# Swaps in a minibinder against a PadR-type transcription regulator

Target sequence: MVRPGHWGVRARVERFSEPALLLLLRERPAHGYELLEALPPLTGEARVDMGNLYRVLRALEEDGLVTSRWEAGEPGPAKRTYELTTAGRRLLDEWAAALRRSRDHIDTFLDRFEGR

Starting binder sequence: GIERFIEAFRDFLKYSFNPRNIPQLRRRFREFLDALEDFVRRNGFDNEAVRFRLDNLRKFLRDIDDEDDAYDFAEFYWALLQSLRRIEERRRRQ

The target was a transcription regulator PadR N-terminal domain-containing protein from the Terrabacteria group. The site spanned helical residues (including Tyr33, Leu36, Met50, Tyr54 and Arg58), strand residues (Trp70, Lys79 and Arg80), and loops at Arg47 to Asp49 and Pro75 to Ala78. The 94-residue binder met it mainly through its third and fourth helices.

All structures and binding outcomes were computed, and none was measured in an assay. Each candidate was built from and compared with the best design so far, called the parent.

## Glutamate 75 to arginine

Binder Glu75, in the fourth helix, lay against target Tyr33 and Lys79 and hydrogen-bonded to the backbone of Arg80. Arginine here greatly weakened predicted binding, and the parent was kept. The candidate could not be placed reliably on the target. A positive charge beside target Lys79 and Arg80 was probably repelled, and arginine cannot accept a hydrogen bond as glutamate does.

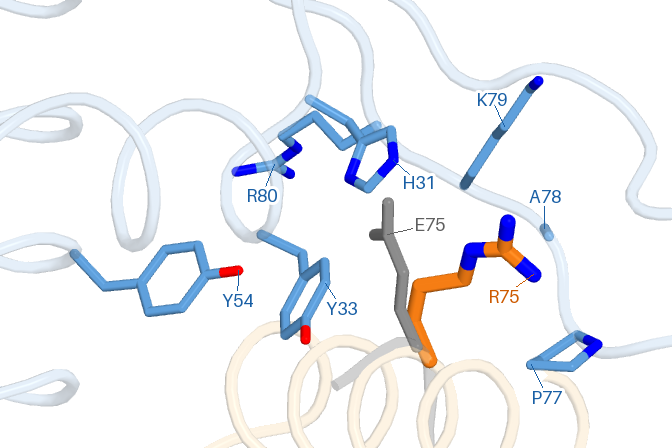
Glutamate 75 to arginine near target Tyr33, Lys79 and Arg80, with the old side chain gray, the new one orange and target residues blue. Only one of the repeated predictions is pictured each time, with dashes for its possible hydrogen bonds; the text counts only contacts that most of the models share.

## Glutamate 75 to tyrosine

The same glutamate, with its bond to the target backbone, was changed to tyrosine. The candidate was a predicted regression and was dropped. Tyr75 hydrogen-bonded to target His31 and touched Pro77 and Lys79, while binder Arg53 reached target Tyr33. These contacts apparently did not make up for losing the negative charge and the bond to Arg80.

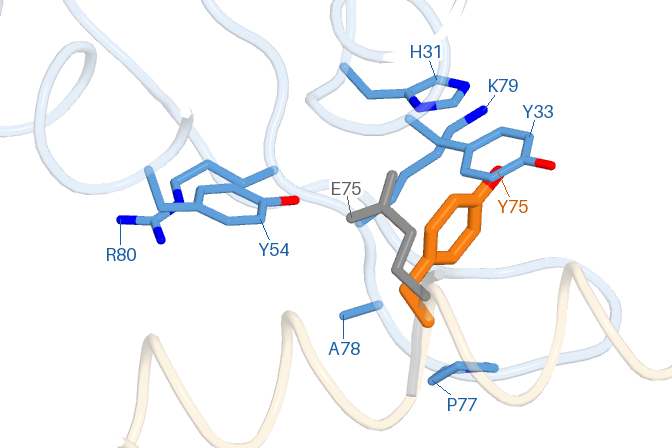
Glutamate 75 to tyrosine, with target His31, Pro77, Lys79 and Arg80.

## Aspartate 72 to isoleucine

Binder Asp72, in the fourth helix, touched target Tyr54 and formed a salt bridge with Arg80. Isoleucine improved predicted affinity, and this candidate became the parent. Ile72 nestled against target Tyr54, Trp70 and Arg80. A nonpolar side chain probably suited the aromatic surroundings well enough to outweigh the loss of that salt bridge and another between binder Asp66 and target Arg58.

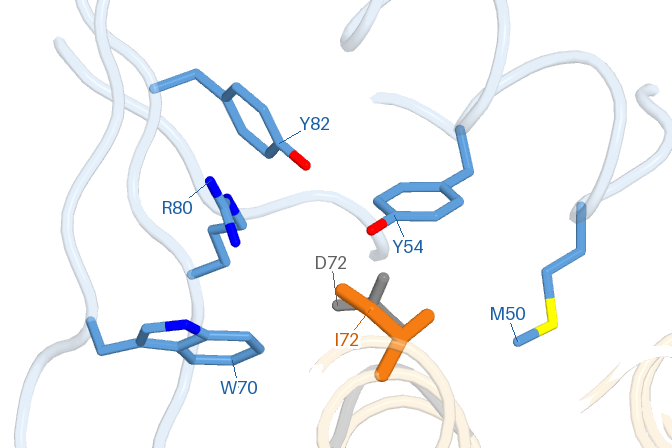
Aspartate 72 to isoleucine, with target Tyr54, Trp70 and Arg80.

## Phenylalanine 76 to histidine

Binder Phe76, a helical turn further on, rested on target Gly32, Tyr33, Leu36 and Met50. The swap strengthened modelled binding and was carried forward. His76 kept contact with Tyr33, Leu36 and Met50, and both touched and hydrogen-bonded to Tyr54. The likely advantage was a ring that could fill the pocket while also pairing with the tyrosine hydroxyl.

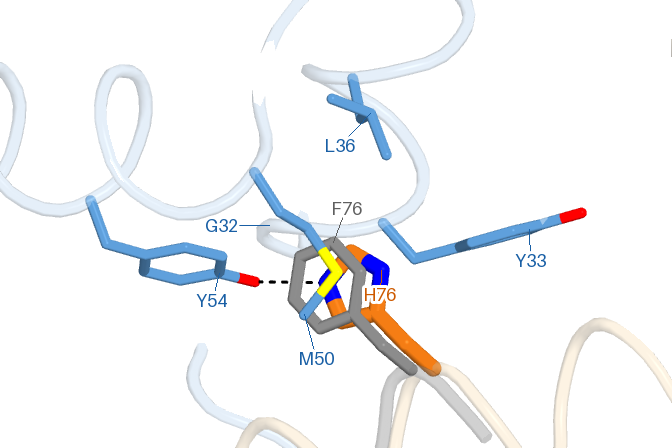
Phenylalanine 76 to histidine, with target Gly32, Tyr33, Leu36, Met50 and Tyr54.

## Alanine 79 to phenylalanine

Binder Ala79, in the fourth helix, touched target Tyr33. Phenylalanine left predicted binding about as it was, so the parent stood. The larger ring still met only Tyr33, suggesting that there was room here but little more to grip.

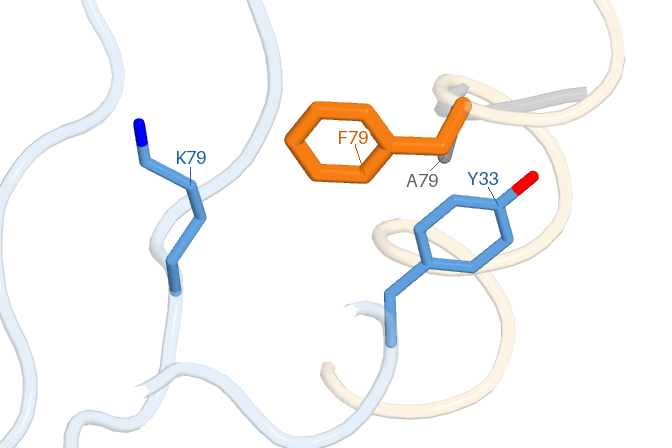
Alanine 79 to phenylalanine, with target Tyr33 and Lys79.

## Lysine 59 to arginine

Binder Lys59, in the third helix, lay against target Asp49 and formed a salt bridge with it. The candidate showed no real predicted change and was not retained. Arg59 preserved the salt bridge, so either positive side chain appeared to serve.

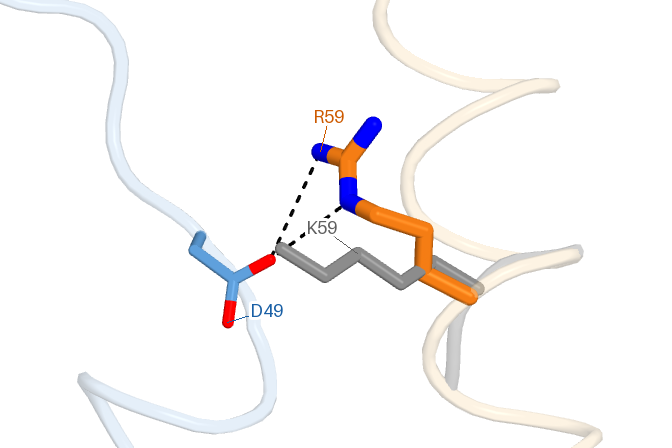
Lysine 59 to arginine, with target Asp49.

## Arginine 10 to glutamine

Binder Arg10, in the first helix, only grazed target Pro75. Computed affinity was essentially unchanged with glutamine, and the parent remained. Gln10 made the same glancing contact, probably too marginal for charge to matter.

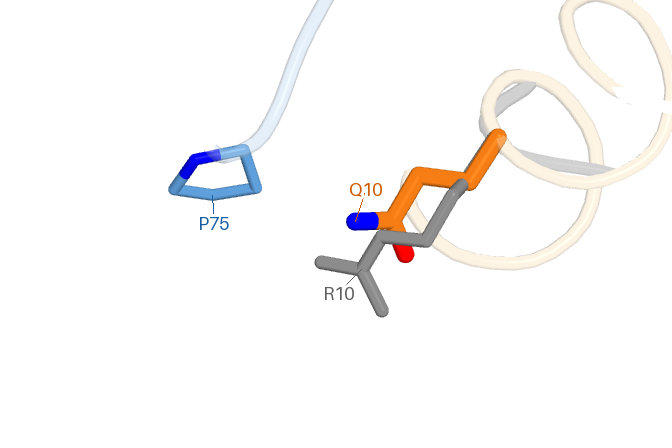
Arginine 10 to glutamine, with target Pro75.

## Arginine 53 to serine

Binder Arg53, in the third helix, formed a salt bridge with target Glu37. Serine had little effect on predicted binding and was not adopted in this round. Ser53 had no lasting contact with the target. The salt bridge seemed dispensable, as ion pairs exposed to water often are.

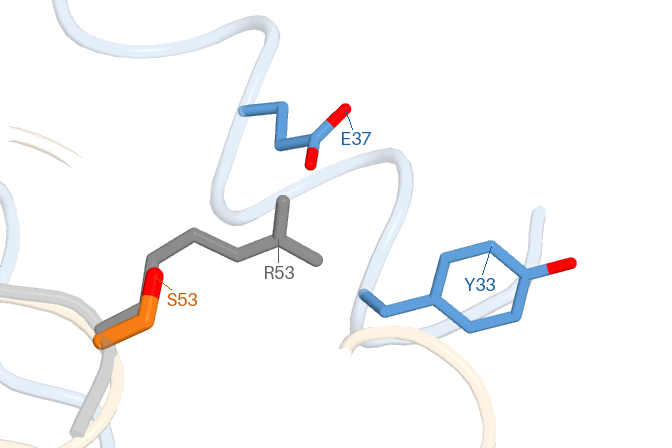
Arginine 53 to serine, with target Tyr33 and Glu37.

## Serine 83 to methionine

Binder Ser83, late in the fourth helix, made no consistent contact with the target. Methionine left modelled binding much the same, and the parent was kept. Met83 did not engage the target either, and new contacts from binder Phe52 to target Val48 and binder Arg53 to target Glu37 brought no evident benefit.

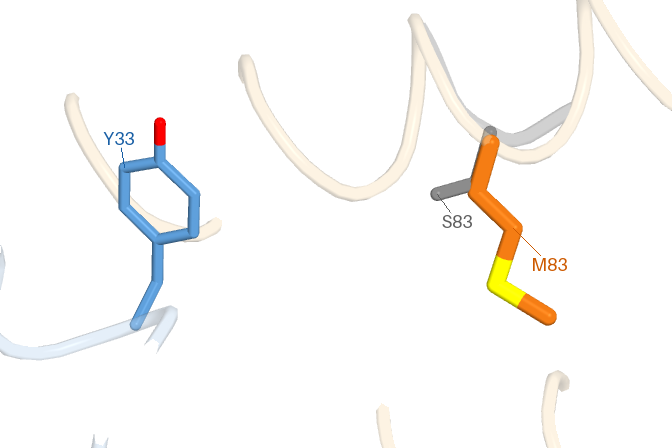
Serine 83 to methionine, with target Tyr33.

## Phenylalanine 52 to tryptophan, arginine 53 to serine and tyrosine 71 to methionine

In the binder's third helix, Phe52 touched target Arg47 and Arg53 paired with target Glu37. In its fourth, Tyr71 lay against target Trp70 and Ala78. The combination was a predicted improvement and became the parent.

Trp52 covered target Arg47 and Val48, Ser53 gave up the salt bridge, and Met71 kept only Trp70, which binder Ile72 now touched as well. Since the serine swap alone had made little difference, the gain may have come from broader cover of the loop or a better fit around Trp70. These contributions were not separated.

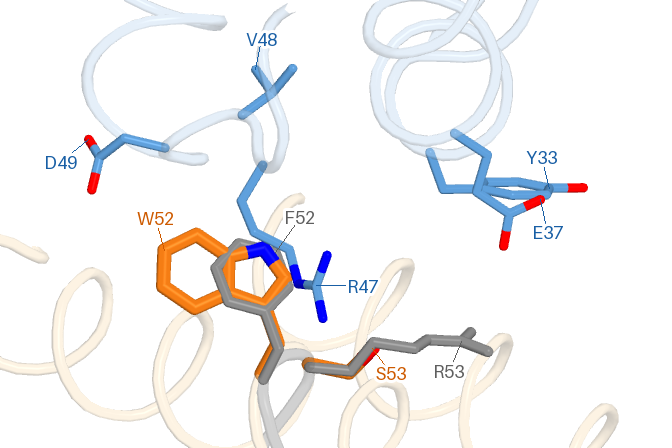
Phenylalanine 52 to tryptophan and arginine 53 to serine, with target Glu37, Arg47 and Val48.

## Isoleucine 72 to phenylalanine

Binder Ile72 sat against target Tyr54 and Trp70. Phenylalanine weakened predicted affinity and was discarded. Phe72 touched Met50 and Tyr54 instead. Binder His76 lost its contact with target Leu36 and its hydrogen bond to Tyr54, and binder Asp68 lost its bond to target Trp70. Despite new contacts elsewhere, including a salt bridge from binder Asp63 to target Arg55, the ring was probably too bulky to leave its neighbors in place.

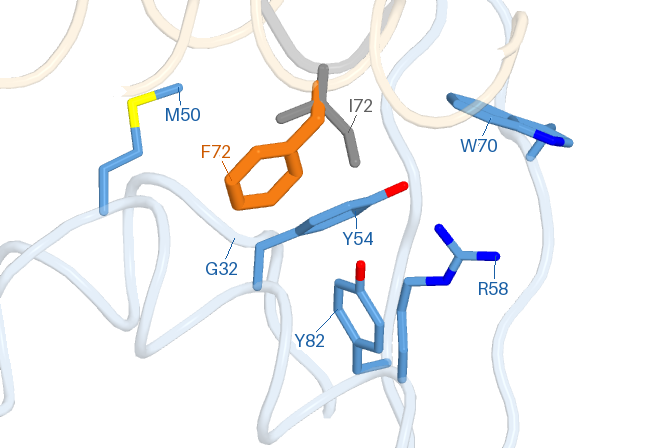
Isoleucine 72 to phenylalanine, with target Met50, Tyr54 and Trp70.

## Phenylalanine 73 to histidine, glutamate 75 to asparagine and histidine 76 to phenylalanine

Binder Phe73 brushed target Met50, while Glu75 and His76 hydrogen-bonded to the target's Arg80 backbone and Tyr54, respectively. Together the swaps weakened computed binding, and the parent stood. His73 had no stable contact, Asn75 bonded to the backbone of target Ala78 instead, and Phe76 lost the bond to Tyr54. The result agreed with the earlier preferences at positions 75 and 76, but could not be assigned to one swap.

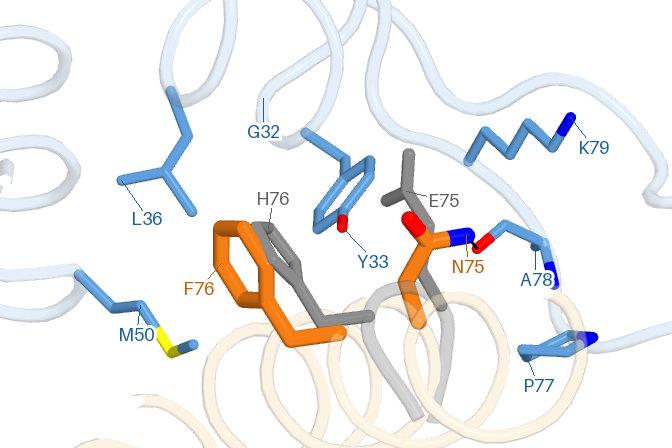
Glutamate 75 to asparagine and histidine 76 to phenylalanine, with target Tyr33, Met50, Ala78 and Lys79.

## Asparagine 56 to isoleucine

Binder Asn56, in the third helix, hydrogen-bonded to the backbone of target Val48 and Met50 and lay against Asp49 and Met50. Isoleucine reduced predicted binding and was dropped. Ile56 retained only the contact with Met50. Its hydrocarbon side chain could not replace the amide, which probably left the target's backbone groups without a partner.

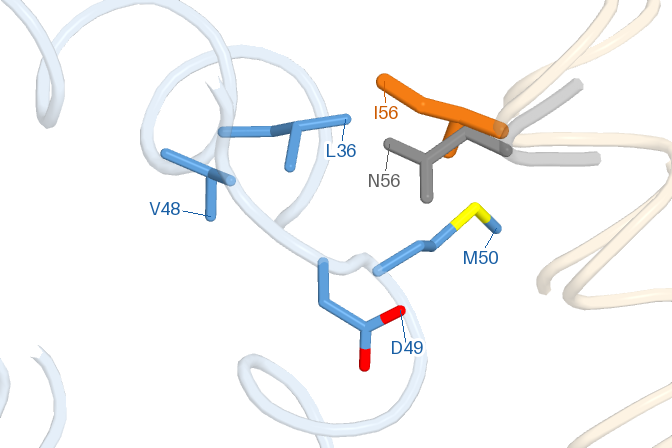
Asparagine 56 to isoleucine, with target Val48, Asp49 and Met50.

## Lysine 14 to arginine

Binder Lys14, in the first helix, had no persistent target contact. The candidate was predicted to be level with the parent, which was kept. Arg14 also stayed clear of the target, so this conservative swap had little to act on.

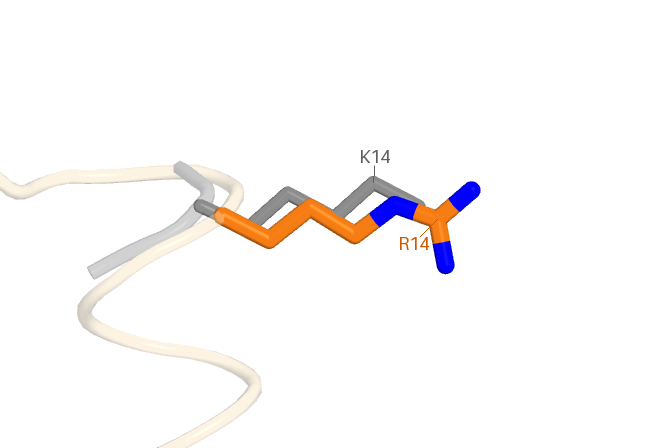
Lysine 14 to arginine, with no target residue near enough to be drawn.

## Isoleucine 22 to proline, arginine 26 to glutamate and valine 40 to alanine

Binder Ile22, Arg26 and Val40 belonged to the second helix, and none engaged the target. The swaps left expected affinity about the same and were not carried forward. The new residues were also off the interface, which probably explained why even a proline and a charge reversal were tolerated.

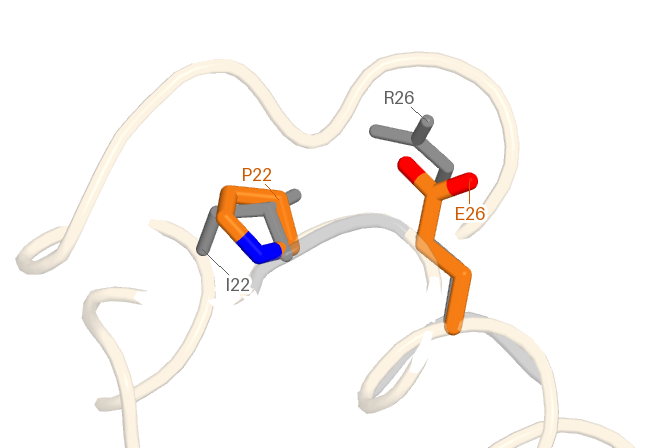
Isoleucine 22 to proline and arginine 26 to glutamate, with no target residue within drawing range.

## Glutamate 75 to methionine

Binder Glu75 still touched target Tyr33 and Lys79 and bonded to the Arg80 backbone. Methionine weakened modelled binding, and the parent remained. Met75 preserved the contacts with Tyr33 and Lys79 but not the hydrogen bond. As with the other replacements here, the missing carboxylate was the likely cause, since a similar shape was not enough.

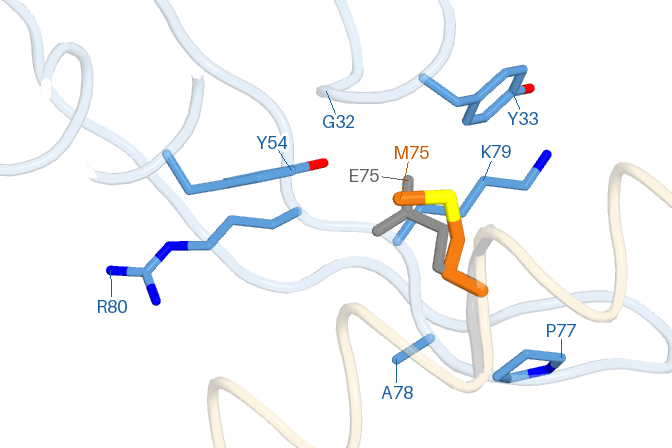
Glutamate 75 to methionine, with target Tyr33, Lys79 and Arg80.

## Aspartate 68 to asparagine, isoleucine 72 to valine and alanine 74 to glycine

In the binder's fourth helix, Asp68 hydrogen-bonded to target Trp70 and formed a salt bridge with Arg80. Binder Ile72 touched target Tyr54 and Trp70, and Ala74 touched target Pro77. The candidate fell behind the parent in predicted binding and was set aside.

Asn68 hydrogen-bonded to Trp70 and Arg80 but lacked the charge, Val72 kept the same partners, and Gly74 hardly reached Pro77. Binder Asp69 also lost its salt bridge to target Arg58. Weaker charge pairing, looser packing and glycine's tendency to destabilize helices could each have contributed.

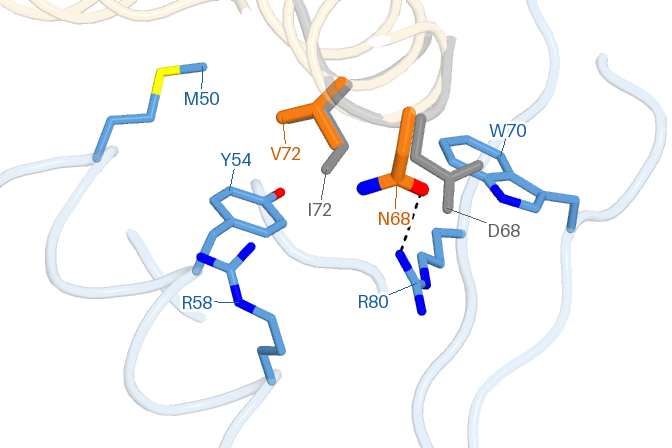
Aspartate 68 to asparagine and isoleucine 72 to valine, with target Tyr54, Arg58, Trp70 and Arg80.

## Phenylalanine 60 to tyrosine

Binder Phe60, in the third helix, lay over target Met50 and Gly51. Tyrosine made no appreciable difference to predicted affinity and was not kept. Tyr60 covered the same residues, and its hydroxyl apparently found no partner on the target.

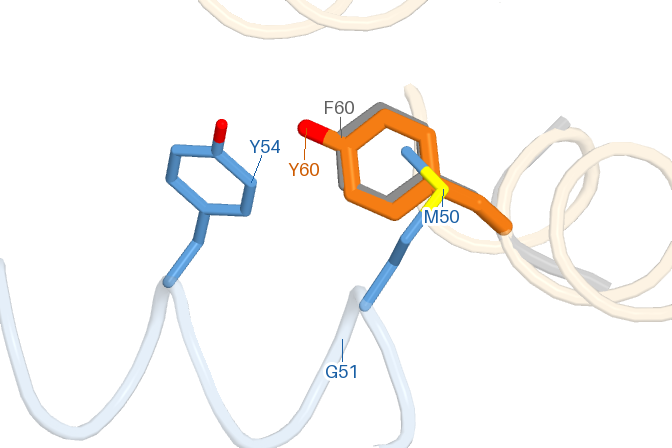
Phenylalanine 60 to tyrosine, with target Met50, Gly51 and Tyr54.

## Asparagine 56 to arginine, phenylalanine 60 to tryptophan and histidine 76 to methionine

Binder Asn56, Phe60 and His76 all touched target Met50, with Asn56 also bonding to the target backbone and His76 to target Tyr54. The swaps greatly weakened predicted binding, and the parent stood. Arg56 merely skimmed target Asp49, Trp60 kept only Gly51, and Met76 touched Met50 and Tyr54 without a hydrogen bond. Losing polar anchors and packing together probably explained the drop, although no swap was tested alone.

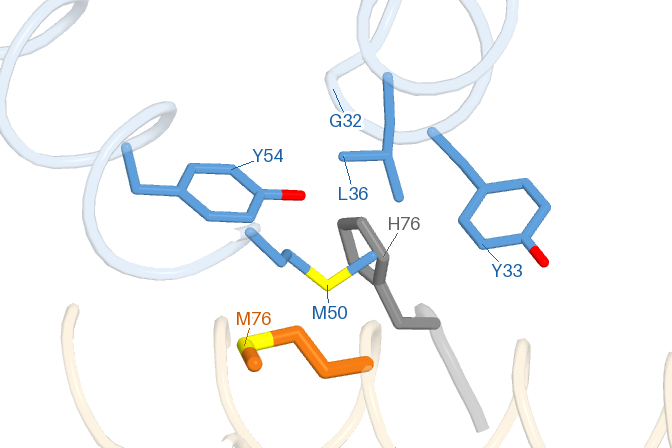
Histidine 76 to methionine, with target Tyr33, Leu36, Met50 and Tyr54.

## The best design

The best design was the candidate that introduced Trp52, Ser53 and Met71 into a parent already carrying Ile72 and His76. It was predicted to bind far better than the starting design, with a confidently modelled interface.

Final binder sequence: GIERFIEAFRDFLKYSFNPRNIPQLRRRFREFLDALEDFVRRNGFDNEAVRWSLDNLRKFLRDIDDEDDAMIFAEHYWALLQSLRRIEERRRRQ

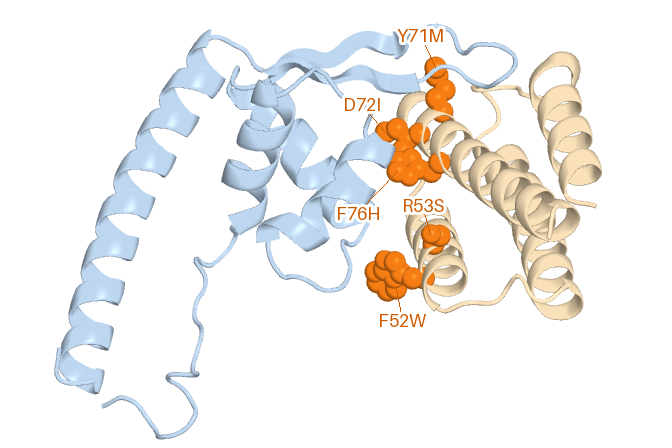
The final complex, with the target pale blue, the binder pale orange and side chains that differ from the start as orange spheres.

## What the predictions favored

The predictions favored precisely placed polar side chains amid close packing. Binder position 75 needed glutamate, bonded to the target's Arg80 backbone beside Lys79, and position 56 did best with asparagine, bonded to the backbone of target Val48 and Met50. At binder position 76, histidine was preferred, touching target Tyr33, Leu36 and Met50 while bonding to Tyr54. Binder position 72 favored the mid-sized, nonpolar isoleucine against target Tyr54 and Trp70.

Around these, binder position 60 accepted phenylalanine or tyrosine over target Met50 and Gly51, and position 59 accepted lysine or arginine opposite target Asp49. Binder Trp52 and Met71 were supported only as part of a combination. The best design also kept its Asp68 and Asp69 opposite target Arg80 and Arg58, and its Leu13, Ala74 and Trp78 on the target loop around Pro77, though none was varied alone.

The predictions argued against replacing Glu75, above all with a positive charge, against trading Asn56 for a nonpolar residue, and against a bulky ring at position 72. Little was gained from enlarging binder position 79 or altering residues off the interface.